The target was a SnoaL-like domain-containing protein from Bacillales, possibly a single domain of a longer chain.

Target sequence: MEKSLDSVQSRTSEVFDAFRHALETGDTADFLKQVTEDFHFFVPLPLEGWNHKQEGKGRFEELVRFERSVFQMQLTPLIVLEDDDNGMVVFRSEGSLNGRHFSNELAIVFEFEGERTRCFREYVGMPLKNYENP

Its binding site was assembled from a helical stretch (R65, F66, S69, V70), strand residues (F71, R100, F102 to N104, V124) and loops around P44 to E48, L97 and N98, and G125 to K129. The binder was an 83-residue minibinder with three helices, which presented mainly its third helix to this surface.

Starting binder sequence: SLAGMTGDEVADFGIEQVKELVEHLPLSEETRKDVEEVLEDIRKEAREYAKKFPDNPSEEELEIVAAYAYFAGYNAVSEILNN

Predicted complex (target, then binder):
Amino acid sequence: MEKSLDSVQSRTSEVFDAFRHALETGDTADFLKQVTEDFHFFVPLPLEGWNHKQEGKGRFEELVRFERSVFQMQLTPLIVLEDDDNGMVVFRSEGSLNGRHFSNELAIVFEFEGERTRCFREYVGMPLKNYENP
Amino acid sequence: SLAGMTGDEVADFGIEQVKELVEHLPLSEETRKDVEEVLEDIRKEAREYAKKFPDNPSEEELEIVAAYAYFAGYNAVSEILNN
Repeated sequence: MEKSLDSVQSRTSEVFDAFRHALETGDTADFLKQVTEDFHFFVPLPLEGWNHKQEGKGRFEELVRFERSVFQMQLTPLIVLEDDDNGMVVFRSEGSLNGRHFSNELAIVFEFEGERTRCFREYVGMPLKNYENP
Repeated sequence: SLAGMTGDEVADFGIEQVKELVEHLPLSEETRKDVEEVLEDIRKEAREYAKKFPDNPSEEELEIVAAYAYFAGYNAVSEILNN
């Protein structure tokens, strides 16, 4: 069981590292090697072009290009969880937005098909209260 | 749809999306006032950002401005809520 738990997190960490590399540098190759032919995704952008299911490798390349035109960011994983079919990473995105410093906490859920990712769903967090700094 | 909108209108659209999210939060009147003030400051910033793009911007360029407005507004509100 311990060896199984260690093994469960490596698939999620690998795909997240590839996702992070894509957003931090623009290089999508490692991520796209790890997705299925019917890959799709969801992002938390309330824009008509993005507020629904996004399909395919090419659309992910467009997402990365789009996000990098708005943000300069670094992603830091905080929590990594995985079961047989899914991996989740809670992460911080931190960087620059036209000279403005920003820091957000997000979650991304990867839905796996074997060792490949069939879908990801990204969520952005907005805390209602700051329990540590009221 | 963003098609046919100006950069200013698109910046406004992005800020309105943040306002729609905040509408569902159980905030005090004082916190709502703070959020409204910061969002108006960000709206002005987003309209200045829109000036980086051509007078007749493409739909992709309009999406960039809208995303900037939304994320700048979202981050500013998040800072208020984390304090």

All structures, and every judgment that a mutation raised, lowered or preserved binding, came from computation and not from measurement. Each mutant was made from the best design up to that point, called the parent, and was compared with it.

The first mutation was Y68->R, on the binder's third helix, where the tyrosine lay against target L97 and N98. The mutant was predicted to bind about as tightly as the parent. The arginine reached target V70 and hydrogen-bonded to N98, and binder N75 gained a hydrogen bond to target N104, but binder Y49 and I64 lost their contacts with N98 and V70. Gains and losses apparently cancelled, and the parent was retained.

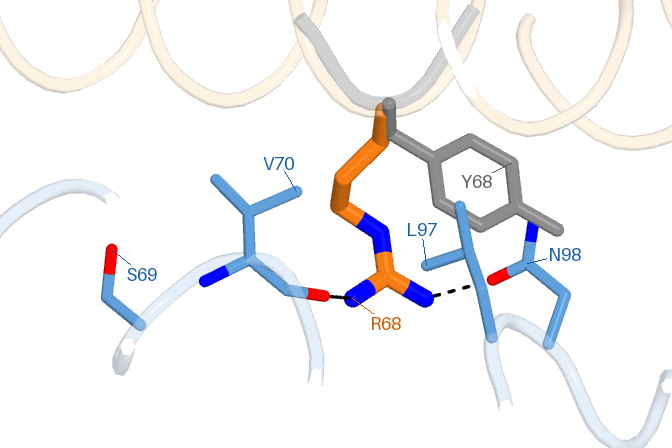
Y68->R near target V70, L97 and N98, with the old side chain in gray, the new one in orange and target residues in blue. In every panel, a dashed line is a polar contact in that particular model; the text follows the consensus of the predictions, so the two can differ.

Further along that helix, N75->Y replaced an asparagine that touched target F102 and hydrogen-bonded to the backbone of S103. This yielded a binder predicted to grip the target more firmly. The tyrosine gave up the S103 bond but spanned target F102, N104 and P127, with a hydrogen bond to N104. Binder S78 and N82 also formed hydrogen bonds to the target's P127 backbone, although binder Y74 lost touch with V124. The longer reach of the ring probably helped tie the end of the helix to the target loop. This mutant became the parent.

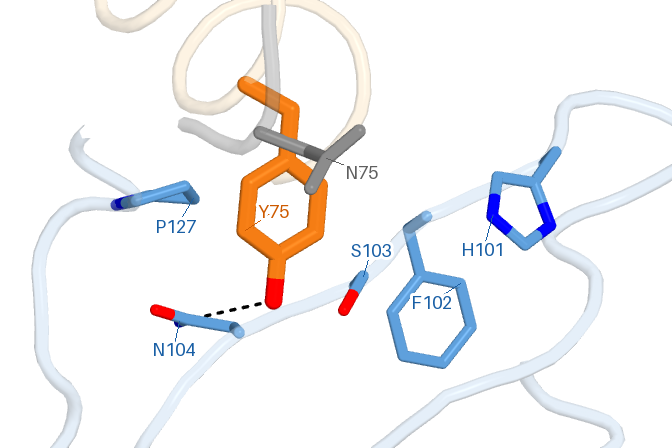
N75->Y beside target F102, S103, N104 and P127.

I42->V, E60->D, Y70->W and F71->M were introduced together. Binder I42, on the second helix, had grazed target R100. On the third helix, E60 had formed a salt bridge with target R65, Y70 had rested on P46, and F71 had met L45 and the target's own F71. The modelling suggested that this set greatly loosened binding. No reliable placement of the binder emerged, so there were no new contacts to interpret and no single mutation could be blamed. The set was discarded.

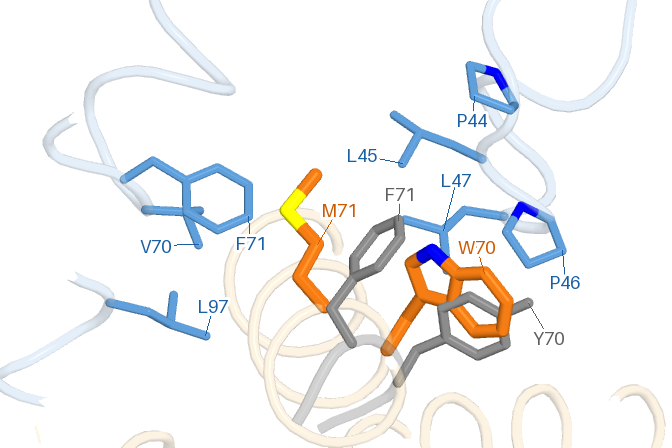
F71->M and Y70->W near target P44, L45, P46, L47 and F71.

Another mutant combined G14->V, Y49->F, F71->Y and N83->D. Binder G14, on the first helix, had no lasting contact with the target. Y49, on the second, leaned on target N98, F71 touched target L45 and F71, and the C-terminal N83 hydrogen-bonded to target K129. When these mutations entered the parent, predicted binding declined. V14 stayed clear of the target, F49 still met N98, Y71 kept its packing and added a hydrogen bond to the target's P44 backbone, and D83 formed a salt bridge with K129. However, binder S78 lost its bond to P127, and binder N82 parted from K129. The new polar pairs may not have repaid these losses or the cost of shedding water. The parent was kept.

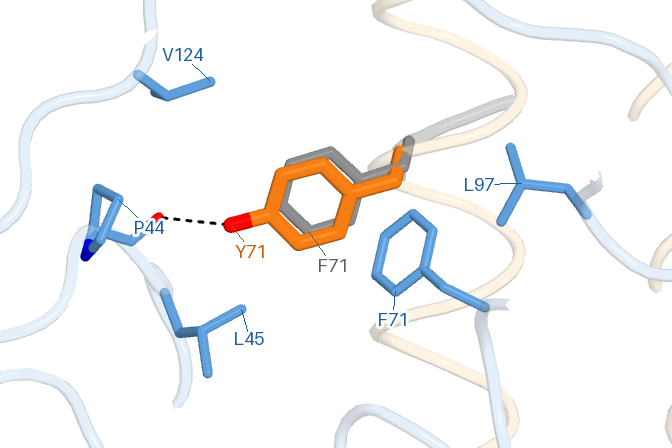
F71->Y among target P44, L45, F71 and V124.

F71->V was then made alone, shrinking the binder side chain that lay against target L45 and F71. The predicted outcome, relative to the parent, was a loss. Valine still touched target F71 but fell short of L45, and binder Y75 lost its hold on N104 and P127. New contacts elsewhere, including binder P26 with target Y131 and Y74 with V124, evidently did not compensate. A short, branched side chain probably left this hydrophobic recess underfilled, and the phenylalanine was retained.

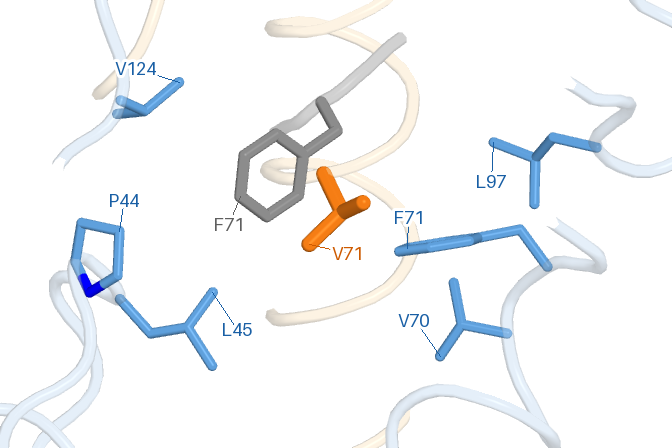
F71->V among target L45, V70, F71 and V124.

F13->W, E61->D, A67->V and Y74->F came as a group. Binder F13, on the first helix, only brushed target P46 and L47. On the third helix, E61 made no persistent contact, A67 sat against target F66 and V70, and Y74 lay along G125 and M126, hydrogen-bonding to the G125 backbone. The mutant was predicted to bind more tightly than the parent.

W13 now settled onto target P46 and L47, while D61 remained out of contact. V67 added target L47 and F71 to the alanine's partners, and F74 exchanged the hydrogen bond for packing against V124. Binder V77 also met target M126, whereas I64 lost S69, and Y75 lost both its bond to N104 and its contact with P127. Fuller coverage of nonpolar surface was a plausible reason for the gain, though credit could not be divided among the mutations. All four were carried into the new parent.

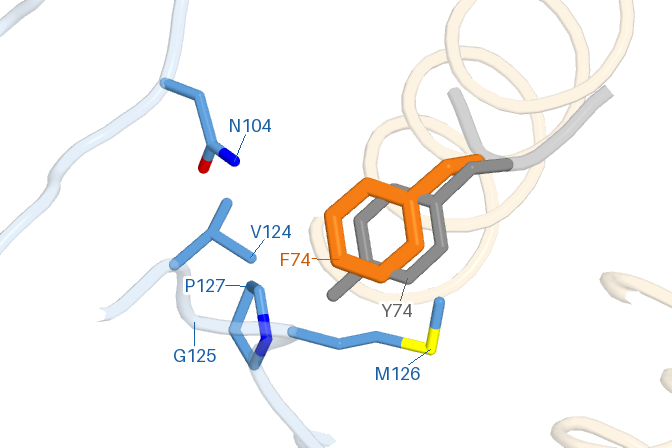
Y74->F alongside target V124, G125 and M126.

The next mutant carried K19->E, I64->R, V67->A and Y75->N. Binder K19, on the first helix, did not engage the target, while I64 touched target V70, V67 nestled among L47, F66, V70 and F71, and Y75 covered F102 and N104. Together the mutations yielded a binder predicted to grip less firmly. E19 made no contact, R64 kept V70 and hydrogen-bonded to target S69, and N75 touched F102 and bonded to the S103 backbone. A67 no longer reached target L47 or F71. That thinner packing was a likely contributor, although it was not tested alone. The parent stood.

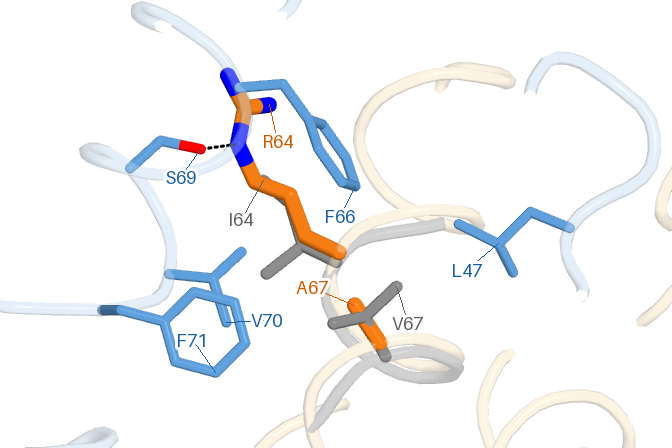
V67->A and I64->R near target L47, F66, S69, V70 and F71.

E23->K reversed a charge on the binder's first helix, at a residue with no stable target contact. The modelled complex suggested no real change in binding. The lysine was equally unengaged, consistent with a position too remote for its charge to matter, and it was not adopted.

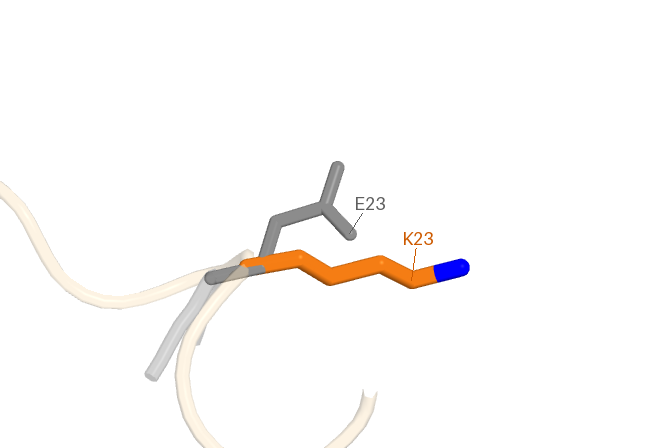
E23->K, with no target residue near enough to be drawn.

L81->N altered a leucine near the end of the binder's third helix that had rested on target M126. With this mutation in the parent, predicted binding held steady. The asparagine left M126 to touch and hydrogen-bond to target N130, and binder P26 met target Y131. At this edge of the interface, a polar contact seemed able to stand in for a hydrophobic one. The parent kept its leucine.

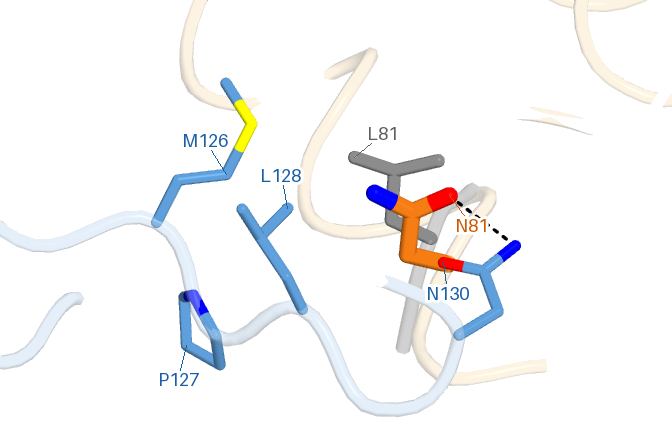
L81->N near target M126, P127, L128 and N130.

E45->Y replaced the glutamate on the binder's second helix that formed a salt bridge with target R100. The computed outcome was a large loss of binding. The tyrosine made only glancing contact with R100, and binder K52 lost its hydrogen bond to target N98. The mutation removed the arginine's counter-charge, and the bulky ring may also have disturbed the seating of the helix. It was rejected.

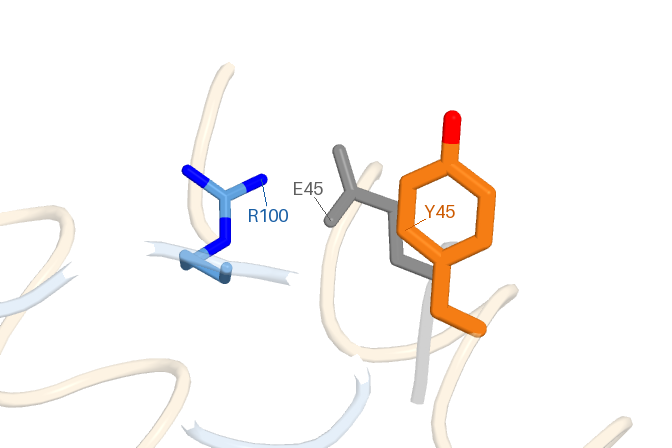
E45->Y opposite target R100.

E45->D, Y70->R, F71->Y and F74->W were then combined. In the parent, binder E45 paired with target R100, Y70 lay on P46, F71 met target L45 and F71, and F74 stretched across V124, G125 and M126. This mutant was predicted to bind far less tightly. D45 preserved the salt bridge and R70 still touched P46. Y71 again bonded to the target's P44 backbone but lost L45, W74 retained only M126, and binder V77 came away from M126. Eroded hydrophobic packing offered a likely explanation, without identifying one culprit. None of the mutations was kept.

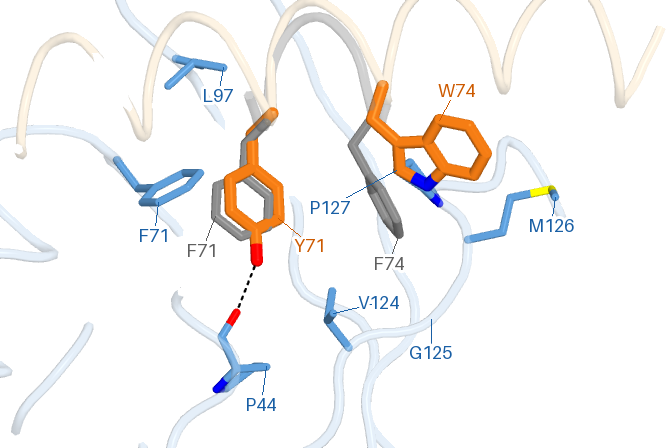
F71->Y and F74->W near target P44, F71, V124, G125 and M126.

Y75->N was next made on its own, replacing the binder tyrosine that lay against target F102 and N104. It yielded a binder predicted to hold the target more firmly than the parent did. The asparagine kept F102 and restored the hydrogen bond to the S103 backbone, and binder A72 came into contact with target R100.

The opposite mutation had earlier been favored, so the preference evidently depended on context. Since the group containing Y74->F had been adopted, the tyrosine had lacked its N104 bond and P127 contact, and a compact side chain able to bond to the strand may now have been the better fit. The result also suggested that Y75->N had not caused the decline of the mutant containing V67->A. The asparagine was carried forward.

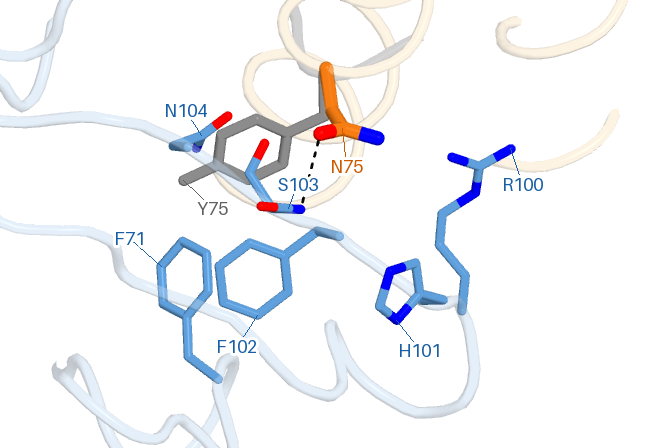
Y75->N beside target R100, F102, S103 and N104.

L62->K changed a residue on the binder's third helix that had no regular contact with the target. The modelled complex suggested tighter binding. The lysine did not engage the target either, but binder Y68 gained a contact with target R100, and the backbone of binder S1 lost its hydrogen bond to target E48. These shifts did not clearly explain the gain, which may have been indirect. This mutant became the parent.

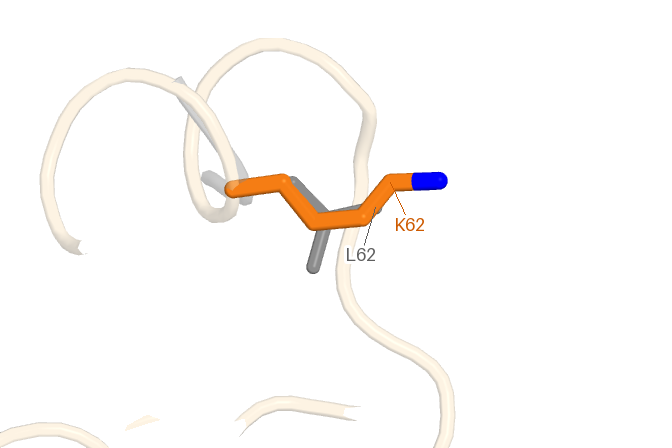
L62->K, with no target residue within drawing range.

E60->S replaced the glutamate early in the binder's third helix that was salt-bridged to target R65. On its introduction, predicted binding declined. The serine made no sustained contact, presumably because it had neither the length nor the charge to pair with the arginine. The glutamate was retained.

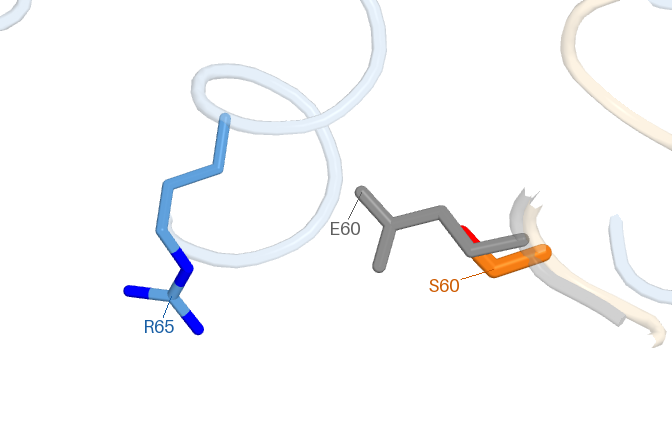
E60->S opposite target R65.

I42->K altered the isoleucine on the binder's second helix that just grazed target R100. The predicted outcome was a large loss. The lysine placed a positive charge close to R100, and binder N75 lost its bond to the target's S103 backbone, although the bond between binder S1 and target E48 returned. Repulsion was the likely cause, showing how a position with little direct contact could still be tightly constrained. The parent was unchanged.

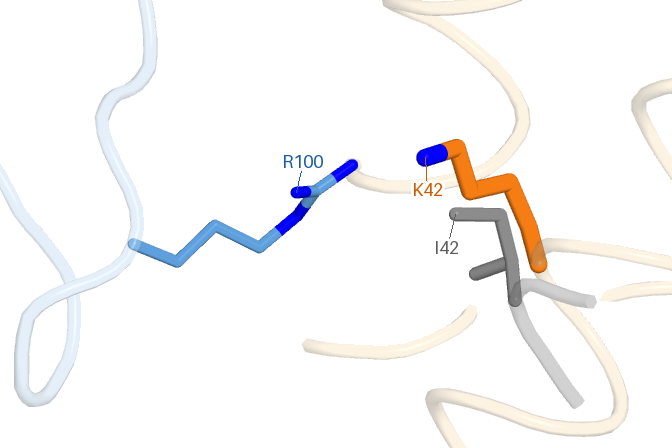
I42->K next to target R100.

E45->A truncated the binder's salt-bridge partner for target R100. This mutant was predicted to bind less tightly than the parent. The alanine scarcely reached R100, and binder Y68 and A72 lost their contacts with it too, suggesting that the glutamate had helped position the arginine. Because alanine added no bulk, the loss pointed to the value of the salt bridge itself, and the milder penalty than with tyrosine fitted an added cost for the ring. The glutamate stayed.

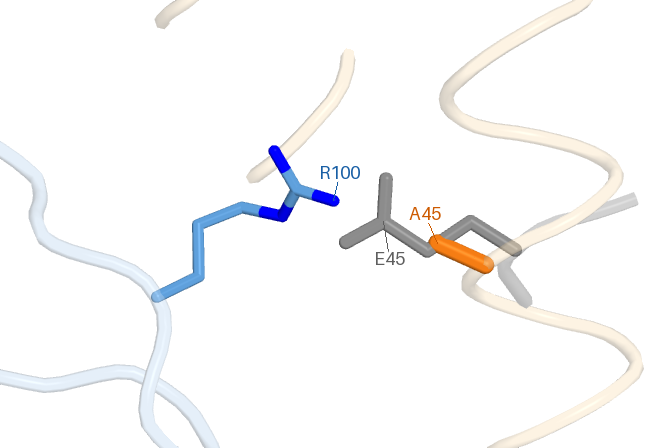
E45->A facing target R100.

N83->S changed the binder's C-terminal residue, which in this parent only skimmed target K129. It yielded a binder expected to grip about as firmly. The serine had no lasting contact, so the terminal interaction probably contributed little, and the mutation was not taken up.

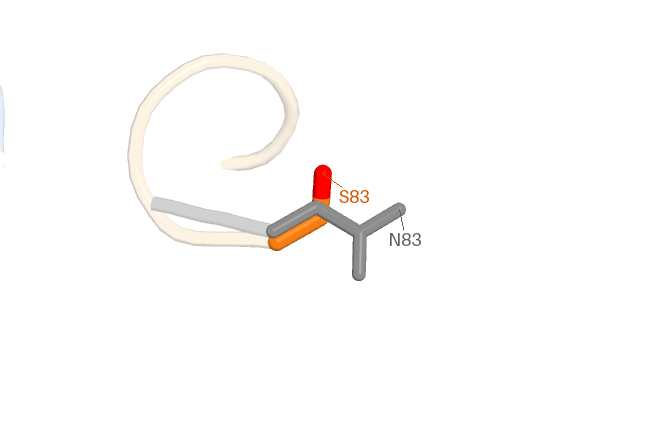
N83->S, with no target residue close enough to show.

The best design overall was the parent established by L62->K. It differed from the start by F13->W, E61->D, L62->K, A67->V and Y74->F, position 75 having returned to asparagine. It was predicted to bind far better than the starting design, and its interface was modelled with confidence.

Final binder sequence: SLAGMTGDEVADWGIEQVKELVEHLPLSEETRKDVEEVLEDIRKEAREYAKKFPDNPSEEDKEIVAVYAYFAGFNAVSEILNN

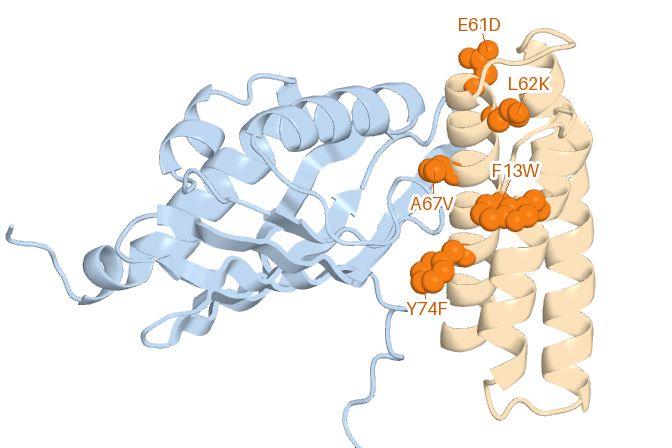
The final complex, with the target in pale blue, the binder in pale orange and the side chains that differ from the start as orange spheres.

For this target, the predictions favored a well-fitted hydrophobic face on the binder's third helix, flanked by acidic side chains. Binder position 71 did best as phenylalanine against target L45 and F71: valine was worse, as was every combination containing tyrosine or methionine there. The favored packing also included binder V67 among target L47, F66, V70 and F71, F74 along V124 to M126, and W13 beside Y70 on the target's P46 loop, though W13, V67 and F74 were supported only as a group. Position 75 favored asparagine bonded to the target's S103 backbone once that group was in place, and tyrosine before it.

The models also favored glutamates at binder positions 45 and 60, paired with target R100 and R65. They argued against neutralizing either one, against a positive charge at binder position 42, and against giving up central packing for extra hydrogen bonds. Lysine at binder position 62 was preferred for reasons the contacts left unclear, while positions 23, 68, 81 and 83 tolerated the single mutations tried with little change in predicted binding.